# Shaping a minibinder against a Parcubacteria adenylate kinase

A tyrosine sits midway along the target helix at the heart of this site, with small polar and aliphatic neighbors close by and charged side chains around the edges. The target is adenylate kinase from the Parcubacteria group, and the binder is an 85-residue helical minibinder. All structures and binding outcomes here are computational predictions, and none has been measured experimentally.

Target sequence: MSKKEAIIVLGKPGSGKGTQAKLLADKLGFFHFLTSKIGKEFITSHDDPETKKQEDNYKAGVLFDPAWIFGVVIKKTKEILESYSGVVYDGSPRTLYEAERFLPFLSEAVGKDNIIVFEIKVLDEELKKRLVKRLVCAADAEHVFISSEKLKTGDQCPEGDGILKIRDLDDQNIFKVRISEHYTRVVPAIDYLRKNYCFFSINGEQPIEDVHKDISEIYDNRKNKREN

Starting binder: QLFNLDEIFSDDEQEGRKFFEEEVGEEAMEELFEIVEEAALEGSDGVEEASEEIIEEALPDDEVMREALLRYLMQMVNVLREALQ

Predicted structure:
């Protein structure tokens, strides 16, 4: 019998969830499911009015329509599970509508006990400090990085979509909209997941390696316990 | 004050309040939460109508943020109603 696993990584924009999802997917040989990228790929291949509205929503910092993105995510998940032993979701589910429909699907596909949720916690005060020193991707405002000697304006975005720039007022407003979306739409989904699934909150106010270590230890300990 | 909000609201919900308070100001947020608390106790659906003028005065040029704030307030009504059960 094939053992399939699903891991969901949650967090506010700028929390480092994408970095952690990628590190975990690489460690486990799982598919890194970046919902924003998959949604954008669908947008580039379709011209219908609803799909065009999703592009406008994304550019304004508003989440994709829950029913629209849910359909995209289900279709892609079925394809991935034919080839991969597990998936790390980065950006899905992001609303209660999605969570209430996606998680039952995942439970049927991989077994409820093979679903684990990690929430990367960073307080708004820490995010504000990070924003002062930040580079943002010109192509995707969710891709935010700390400027350094190794990463600066004009460099290629490490996520691969565009070039890094110093944020301007429009970028700041888009980021505020994305944060407001977190409190109004994502928090109810987080509450649902915490109440109904295996769920761990991770301190995201640490170096990248230490956050990854905390996640890895919880995953490895849980897997050892279940196999014994 | 009708509820002990510190005991009822999660950390995320309290951070949400703080986020919107920075956008609209402390006085506006206190007025909005009085409306939220009354709506939770009465079981009324009148939050949108009661809060409209306050929200429009605080965020006159930002329709997206006005909609986000209203959505947040309606969610907090639900949180308070669940606490009453």

That tyrosine is the target's Y183, on the helix that also carries K176, S180, T184, V187 and D191. The starting binder approaches it with helices 1 and 4, and helix 1 also reaches the target's strand residues E119 and K121. Each round alters the running best, initially the starting design, and is compared with it. All changes are in the binder.

## Round 1: D12N/Y72F

Carrying D12N/Y72F, the modeled complex appears more stable than the starting one. In helix 1, D12 forms a salt bridge with target K121 but sits near the like-charged E119. Neutral N12 hydrogen-bonds to both and still rests against target V187, which plausibly relieves repulsion while keeping a polar link.

In helix 4, Y72 only grazes target Y183 and T184, whereas F72 settles against T184. Binder E15 also gains a salt bridge to K121. The credit can't be split between the changes, and both carry forward.

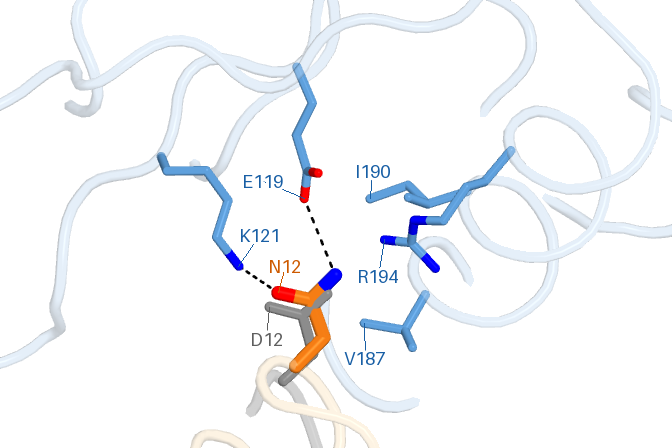
D12N near target E119, K121 and V187, with the old side chain gray, the new one orange and target residues blue. These views use one predicted model apiece and draw its polar contacts as dashes; the text counts only contacts that most of the models share.

## Round 2: N12E/F72Y

Next comes N12E/F72Y, and the result is predicted to be a looser binder than the running best. E12 makes salt bridges to target K121 and R194, but puts negative charge back beside E119. Y72 again makes only glancing contact, and binder E15 loses its bridge to K121. This nearly reverses round 1 and fits the same reading, though again neither change is isolated. N12 and F72 stay.

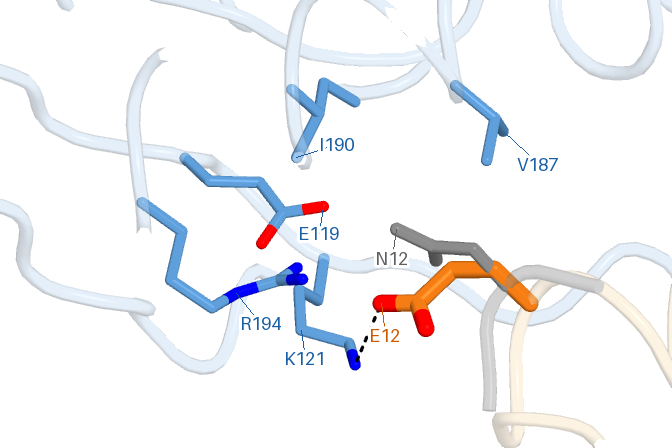
N12E with target E119, K121, V187 and R194.

## Round 3: E15W/M65Q

If E15W/M65Q is tested, it is predicted to come out far behind the running best. The variant can't be placed reliably on the target, so only the old contacts offer clues. E15, in helix 1, bridges target K12 and K121 and lies against Y183. M65, in helix 4, leans on target K176 and S180. A bulky, uncharged tryptophan can't make those bridges, and glutamine is a more polar packing partner than methionine. Either could be responsible, and neither is kept.

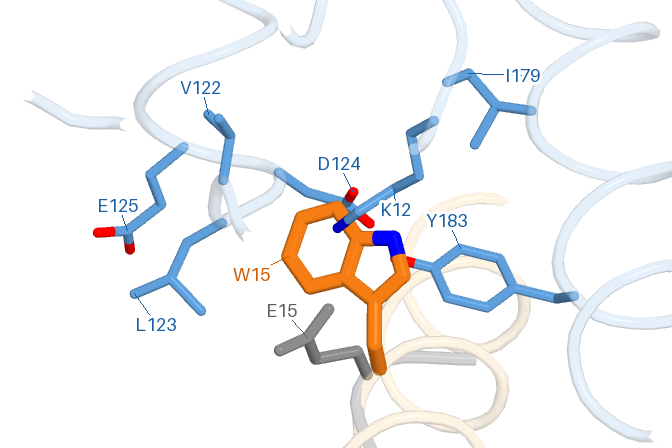
E15W laid onto the earlier design's pose, near target K12, L123, D124 and Y183.

## Round 4: G16A

Judged against the running best, the G16A variant's predicted hold on the target is neither firmer nor looser. The added methyl in helix 1 turns a faint touch on target Y183 into real packing. Binder R71 and Q75 gain hydrogen bonds to target T184, while F72 loses its packing on T184 and Q75 its contact with P188. These shifts may cancel out. G16 stays.

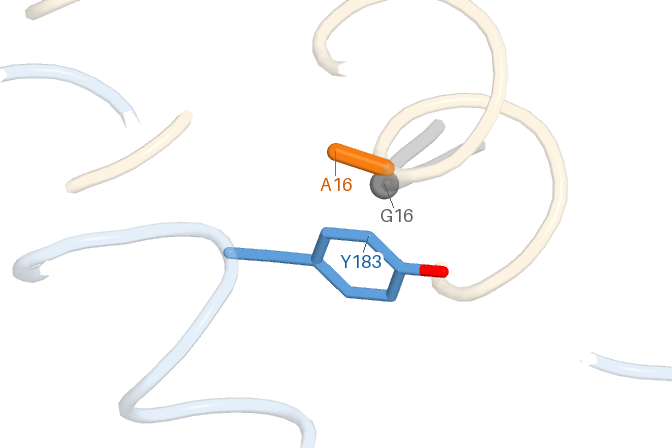
G16A beside target Y183.

## Round 5: E13Y/E48R

Carrying E13Y/E48R, the complex is predicted to be more stable than the running best. E13, in helix 1, places its negative charge near target D191. Tyrosine removes that charge and lays a ring across target V187 and D191. Binder S10 gains a hydrogen bond to D191, F72 shifts from target T184 to Y183, and Q75 bonds to the T184 backbone.

Position 48, in helix 3, has no lasting target contact with either residue. E13Y is therefore the likelier cause, though it isn't tested alone. Both changes carry forward.

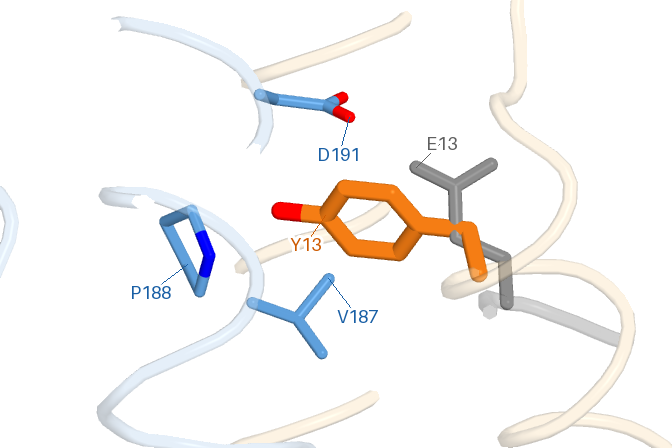
E13Y with target V187, P188 and D191.

## Round 6: S10A

With S10A under evaluation, the resulting binder is expected to be looser than the running best. S10, in the loop before helix 1, hydrogen-bonds to target D191. Alanine has no hydroxyl and merely brushes target R194. Binder Q75 also loses its bond to the T184 backbone, while R71 gains contact with target R185. This single change suggests the serine hydroxyl is useful beside the acid, and S10 stays.

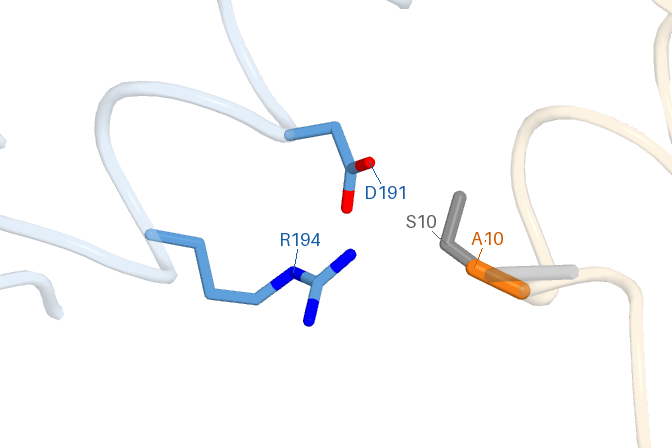
S10A near target D191 and R194.

## Round 7: Q75N

If Q75N is tested, it is expected to finish ahead of the running best. Q75, in helix 4, hydrogen-bonds to the backbone of target T184 and lies against T184 and P188. Asparagine, one methylene shorter, keeps the bond and gives up the packing. The contacts alone don't explain the gain, though a shorter side chain may sacrifice less flexibility to make the same bond. N75 carries forward.

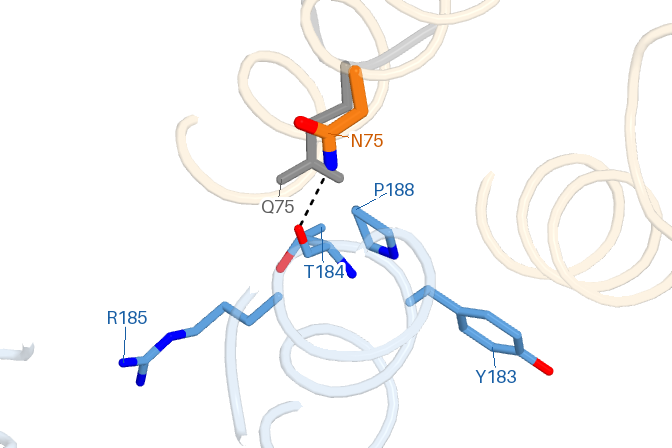
Q75N with target Y183, T184, R185 and P188.

## Round 8: F9Y/S44V

Against the running best, the F9Y/S44V variant's computed hold is about the same. Both positions are in binder loops, and neither engages the target consistently before or after. The added hydroxyl and the branched side chain apparently have nothing on the target to work with. Neither is kept.

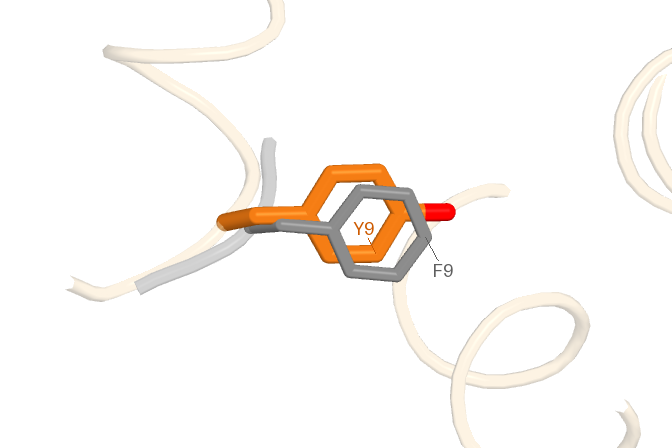
F9Y, with no target residue close enough to draw.

## Round 9: V64E/R71Q

Carrying V64E/R71Q, the modeled complex appears as stable as the running best. Both positions are in helix 4. V64 rests against target V177, which the charged E64 only skims. Q71 lies on target T184 just as R71 does, suggesting that this contact needs no positive charge. The running best is unchanged.

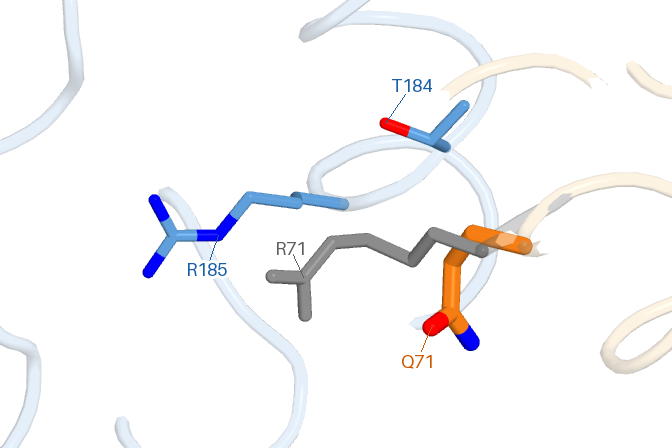
R71Q beside target T184 and R185.

## Round 10: E21A

Here the change is E21A, and the result is predicted to bind about as tightly as the running best. Although position 21 is in helix 1, neither glutamate nor alanine there holds a contact with the target, which probably explains why removing the charge matters so little. E21 stays.

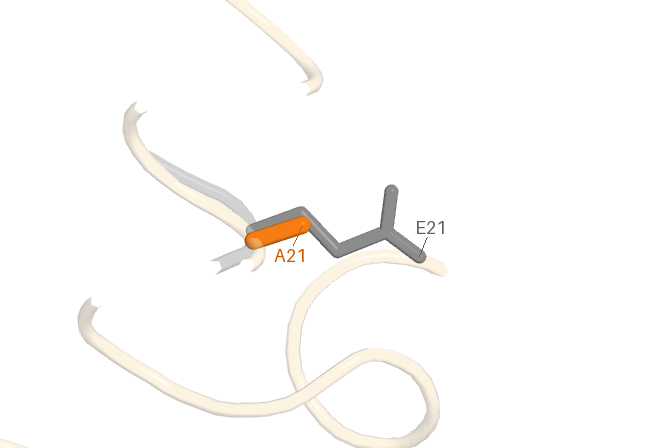
E21A, with no target residue within drawing range.

## Round 11: E52A/V64E

If E52A/V64E is tested, it is predicted to come out level with the running best. Position 52, in helix 3, makes no persistent target contact either way. E64 again loses most of valine's contact with target V177. With V64E now tolerated alongside two different partners, that hydrophobic contact looks minor. Neither change is kept.

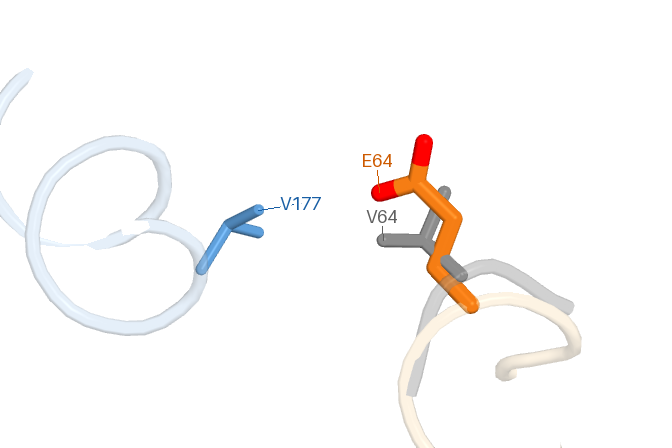
V64E beside target V177.

## Round 12: R71Q

Judged against the running best, R71Q alone leaves the predicted hold neither firmer nor looser. Glutamine preserves the contact with target T184, presumably through the methylene groups it shares with arginine. This also makes it unlikely that round 9 hid a gain offset by a loss. R71 stays.

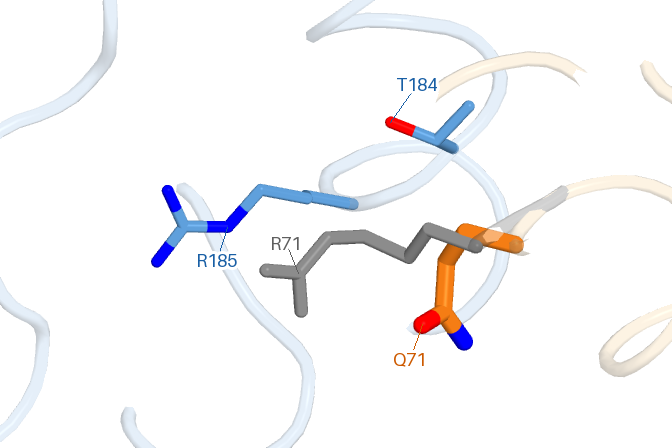
R71Q with target T184 and R185.

## Round 13: E23P/E82D

Carrying E23P/E82D, the complex is predicted to be far less stable than the running best. No trustworthy binding arrangement emerges. In the running best, E23 lies along target K176 and forms a salt bridge with it, while E82, in helix 4, bridges target K195. Proline removes the charge and a backbone NH, so it may also distort helix 1. Aspartate keeps its charge with less reach. Proline is the stronger suspect on chemical grounds, but neither change is isolated, and both are dropped.

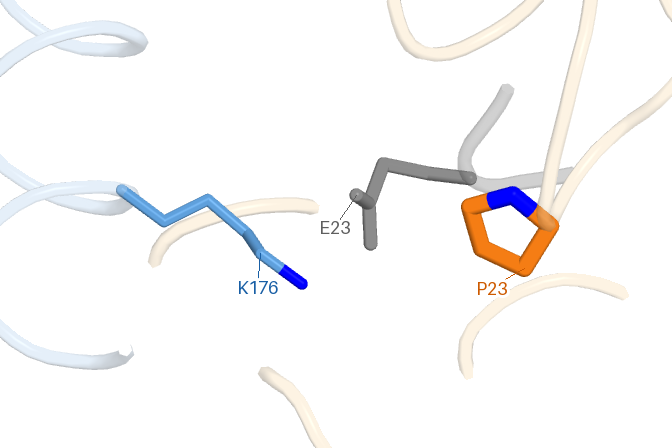
E23P laid onto the earlier design's pose, beside target K176.

## Round 14: Y13V/N75Q

With Y13V/N75Q under evaluation, the model gives a looser binder than the running best. Valine scarcely reaches target V187 and D191, which tyrosine covers. Q75 touches target P188 but lacks the bond to the T184 backbone. Binder F72 slips from target Y183 to T184, and R71 gains a salt bridge to target E181. Round 7 already favors asparagine at 75, so the cost of valine itself is uncertain. Y13 and N75 stay.

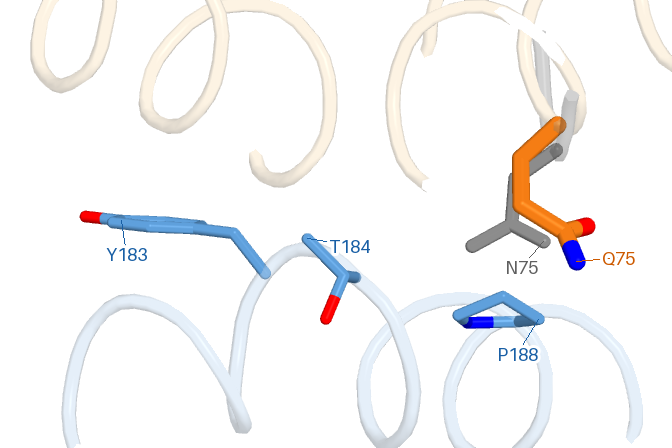
N75Q with target Y183, T184 and P188.

## Round 15: F19M/M65N

If F19M/M65N is tested, it is expected to fall far behind the running best. F19, in helix 1, spreads its ring across target K176, I179, S180 and Y183, while M19 retains only Y183. The short, polar N65 loses K176 and hardly meets S180. Binder E23 also lets go of K176, and V64 of target V177. The pair seems to loosen this whole end of the interface, and neither change is kept.

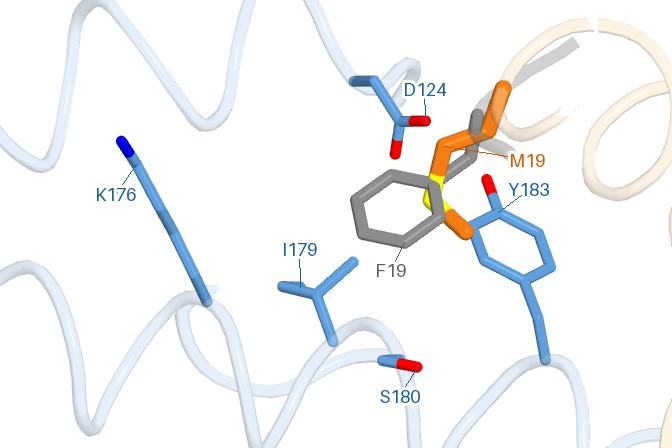
F19M with target K176, I179, S180 and Y183.

## Round 16: E15M/F19Q

Compared with the running best, the E15M/F19Q variant's predicted hold is much looser. M15 lies against target D124 and Y183 but can't replace the salt bridges to target K12 and K121. Q19 keeps only Y183 from the phenylalanine's broad footprint. Binder F72 also leaves Y183, while R71 picks up target E181. Lost charge pairing and lost packing could both contribute, and the pair is dropped.

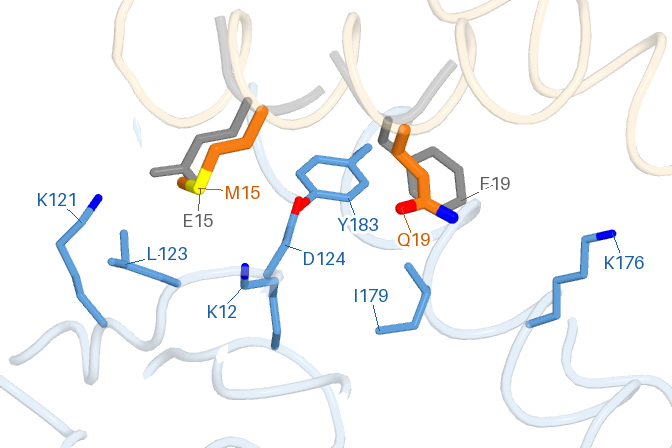
E15M and F19Q near target K12, K121, D124, K176, I179 and Y183.

## Round 17: E15K/F19D

Carrying E15K/F19D, the modeled complex appears far less stable than the running best. Its placement is too uncertain to assign new contacts. K15 would put positive charge where glutamate pairs with target K12 and K121. D19 would put a small acid where an aromatic ring covers I179 and Y183. Both are plausible liabilities, and neither is kept.

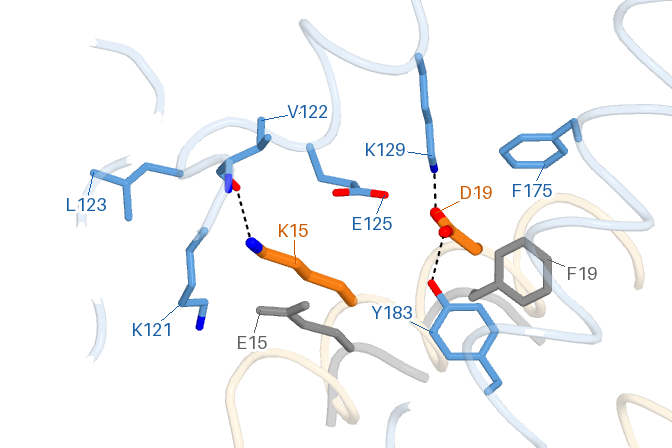
F19D and E15K with target K121, L123, E125, F175 and Y183.

## Round 18: Y13R/F19H

The changes here are Y13R/F19H, and the result is expected to be a looser binder than the running best. R13 keeps contact with target V187 and forms a salt bridge with D191. H19 loses target K176 but still lies against I179, S180 and Y183, and hydrogen-bonds to S180. Binder F72 loses Y183.

The setback is milder than with the other replacements for F19, perhaps because histidine retains a flat ring, although the accompanying changes differ. Y13 and F19 stay.

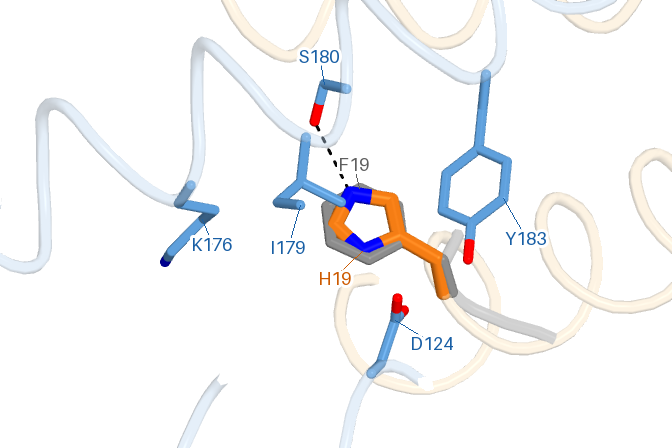
F19H with target K176, I179, S180 and Y183.

## The overall best design

The overall best comes from round 7 and carries D12N/E13Y/E48R/Y72F/Q75N. It is predicted to bind far better than the start, with a confidently modeled interface.

Final binder: QLFNLDEIFSDNYQEGRKFFEEEVGEEAMEELFEIVEEAALEGSDGVREASEEIIEEALPDDEVMREALLRFLMNMVNVLREALQ

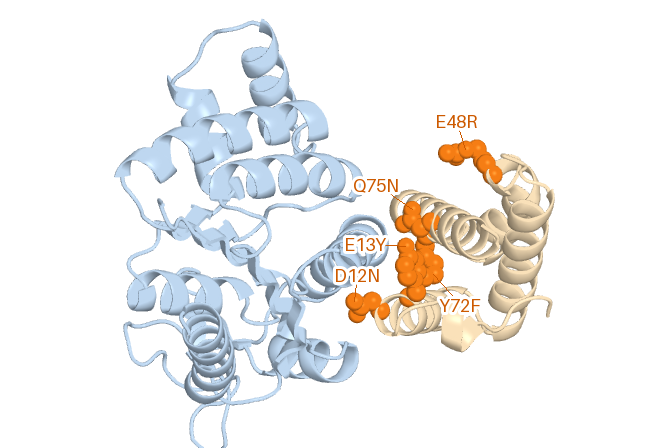
The final complex, with the target pale blue, the binder pale orange and side chains that differ from the start as orange spheres.

## What this target wants from a binder

The predictions favor aromatic cover along the target's Y183 helix. Binder F19 spans K176 to Y183, F72 meets Y183 and Y13 covers V187 and D191, with M65 adding flexible, nonpolar contact at K176 and S180. They also favor small neutral hydrogen-bonding groups: S10 for target D191, N12 for E119 and K121, and N75 for the T184 backbone.

In these models, acids suit positions facing lysines, with binder E15 pairing with target K12 and K121, E23 with K176 and E82 with K195. Binder positions 64 and 71 tolerate the polar replacements tried, and alanine at 16 makes no clear difference.

The predictions argue against removing the binder's S10 hydroxyl or lengthening N75. They also discourage acids at binder positions 12 and 13, near target E119 and D191, as well as replacing E15, F19 or M65 or putting proline at 23, though that evidence comes entirely from paired changes.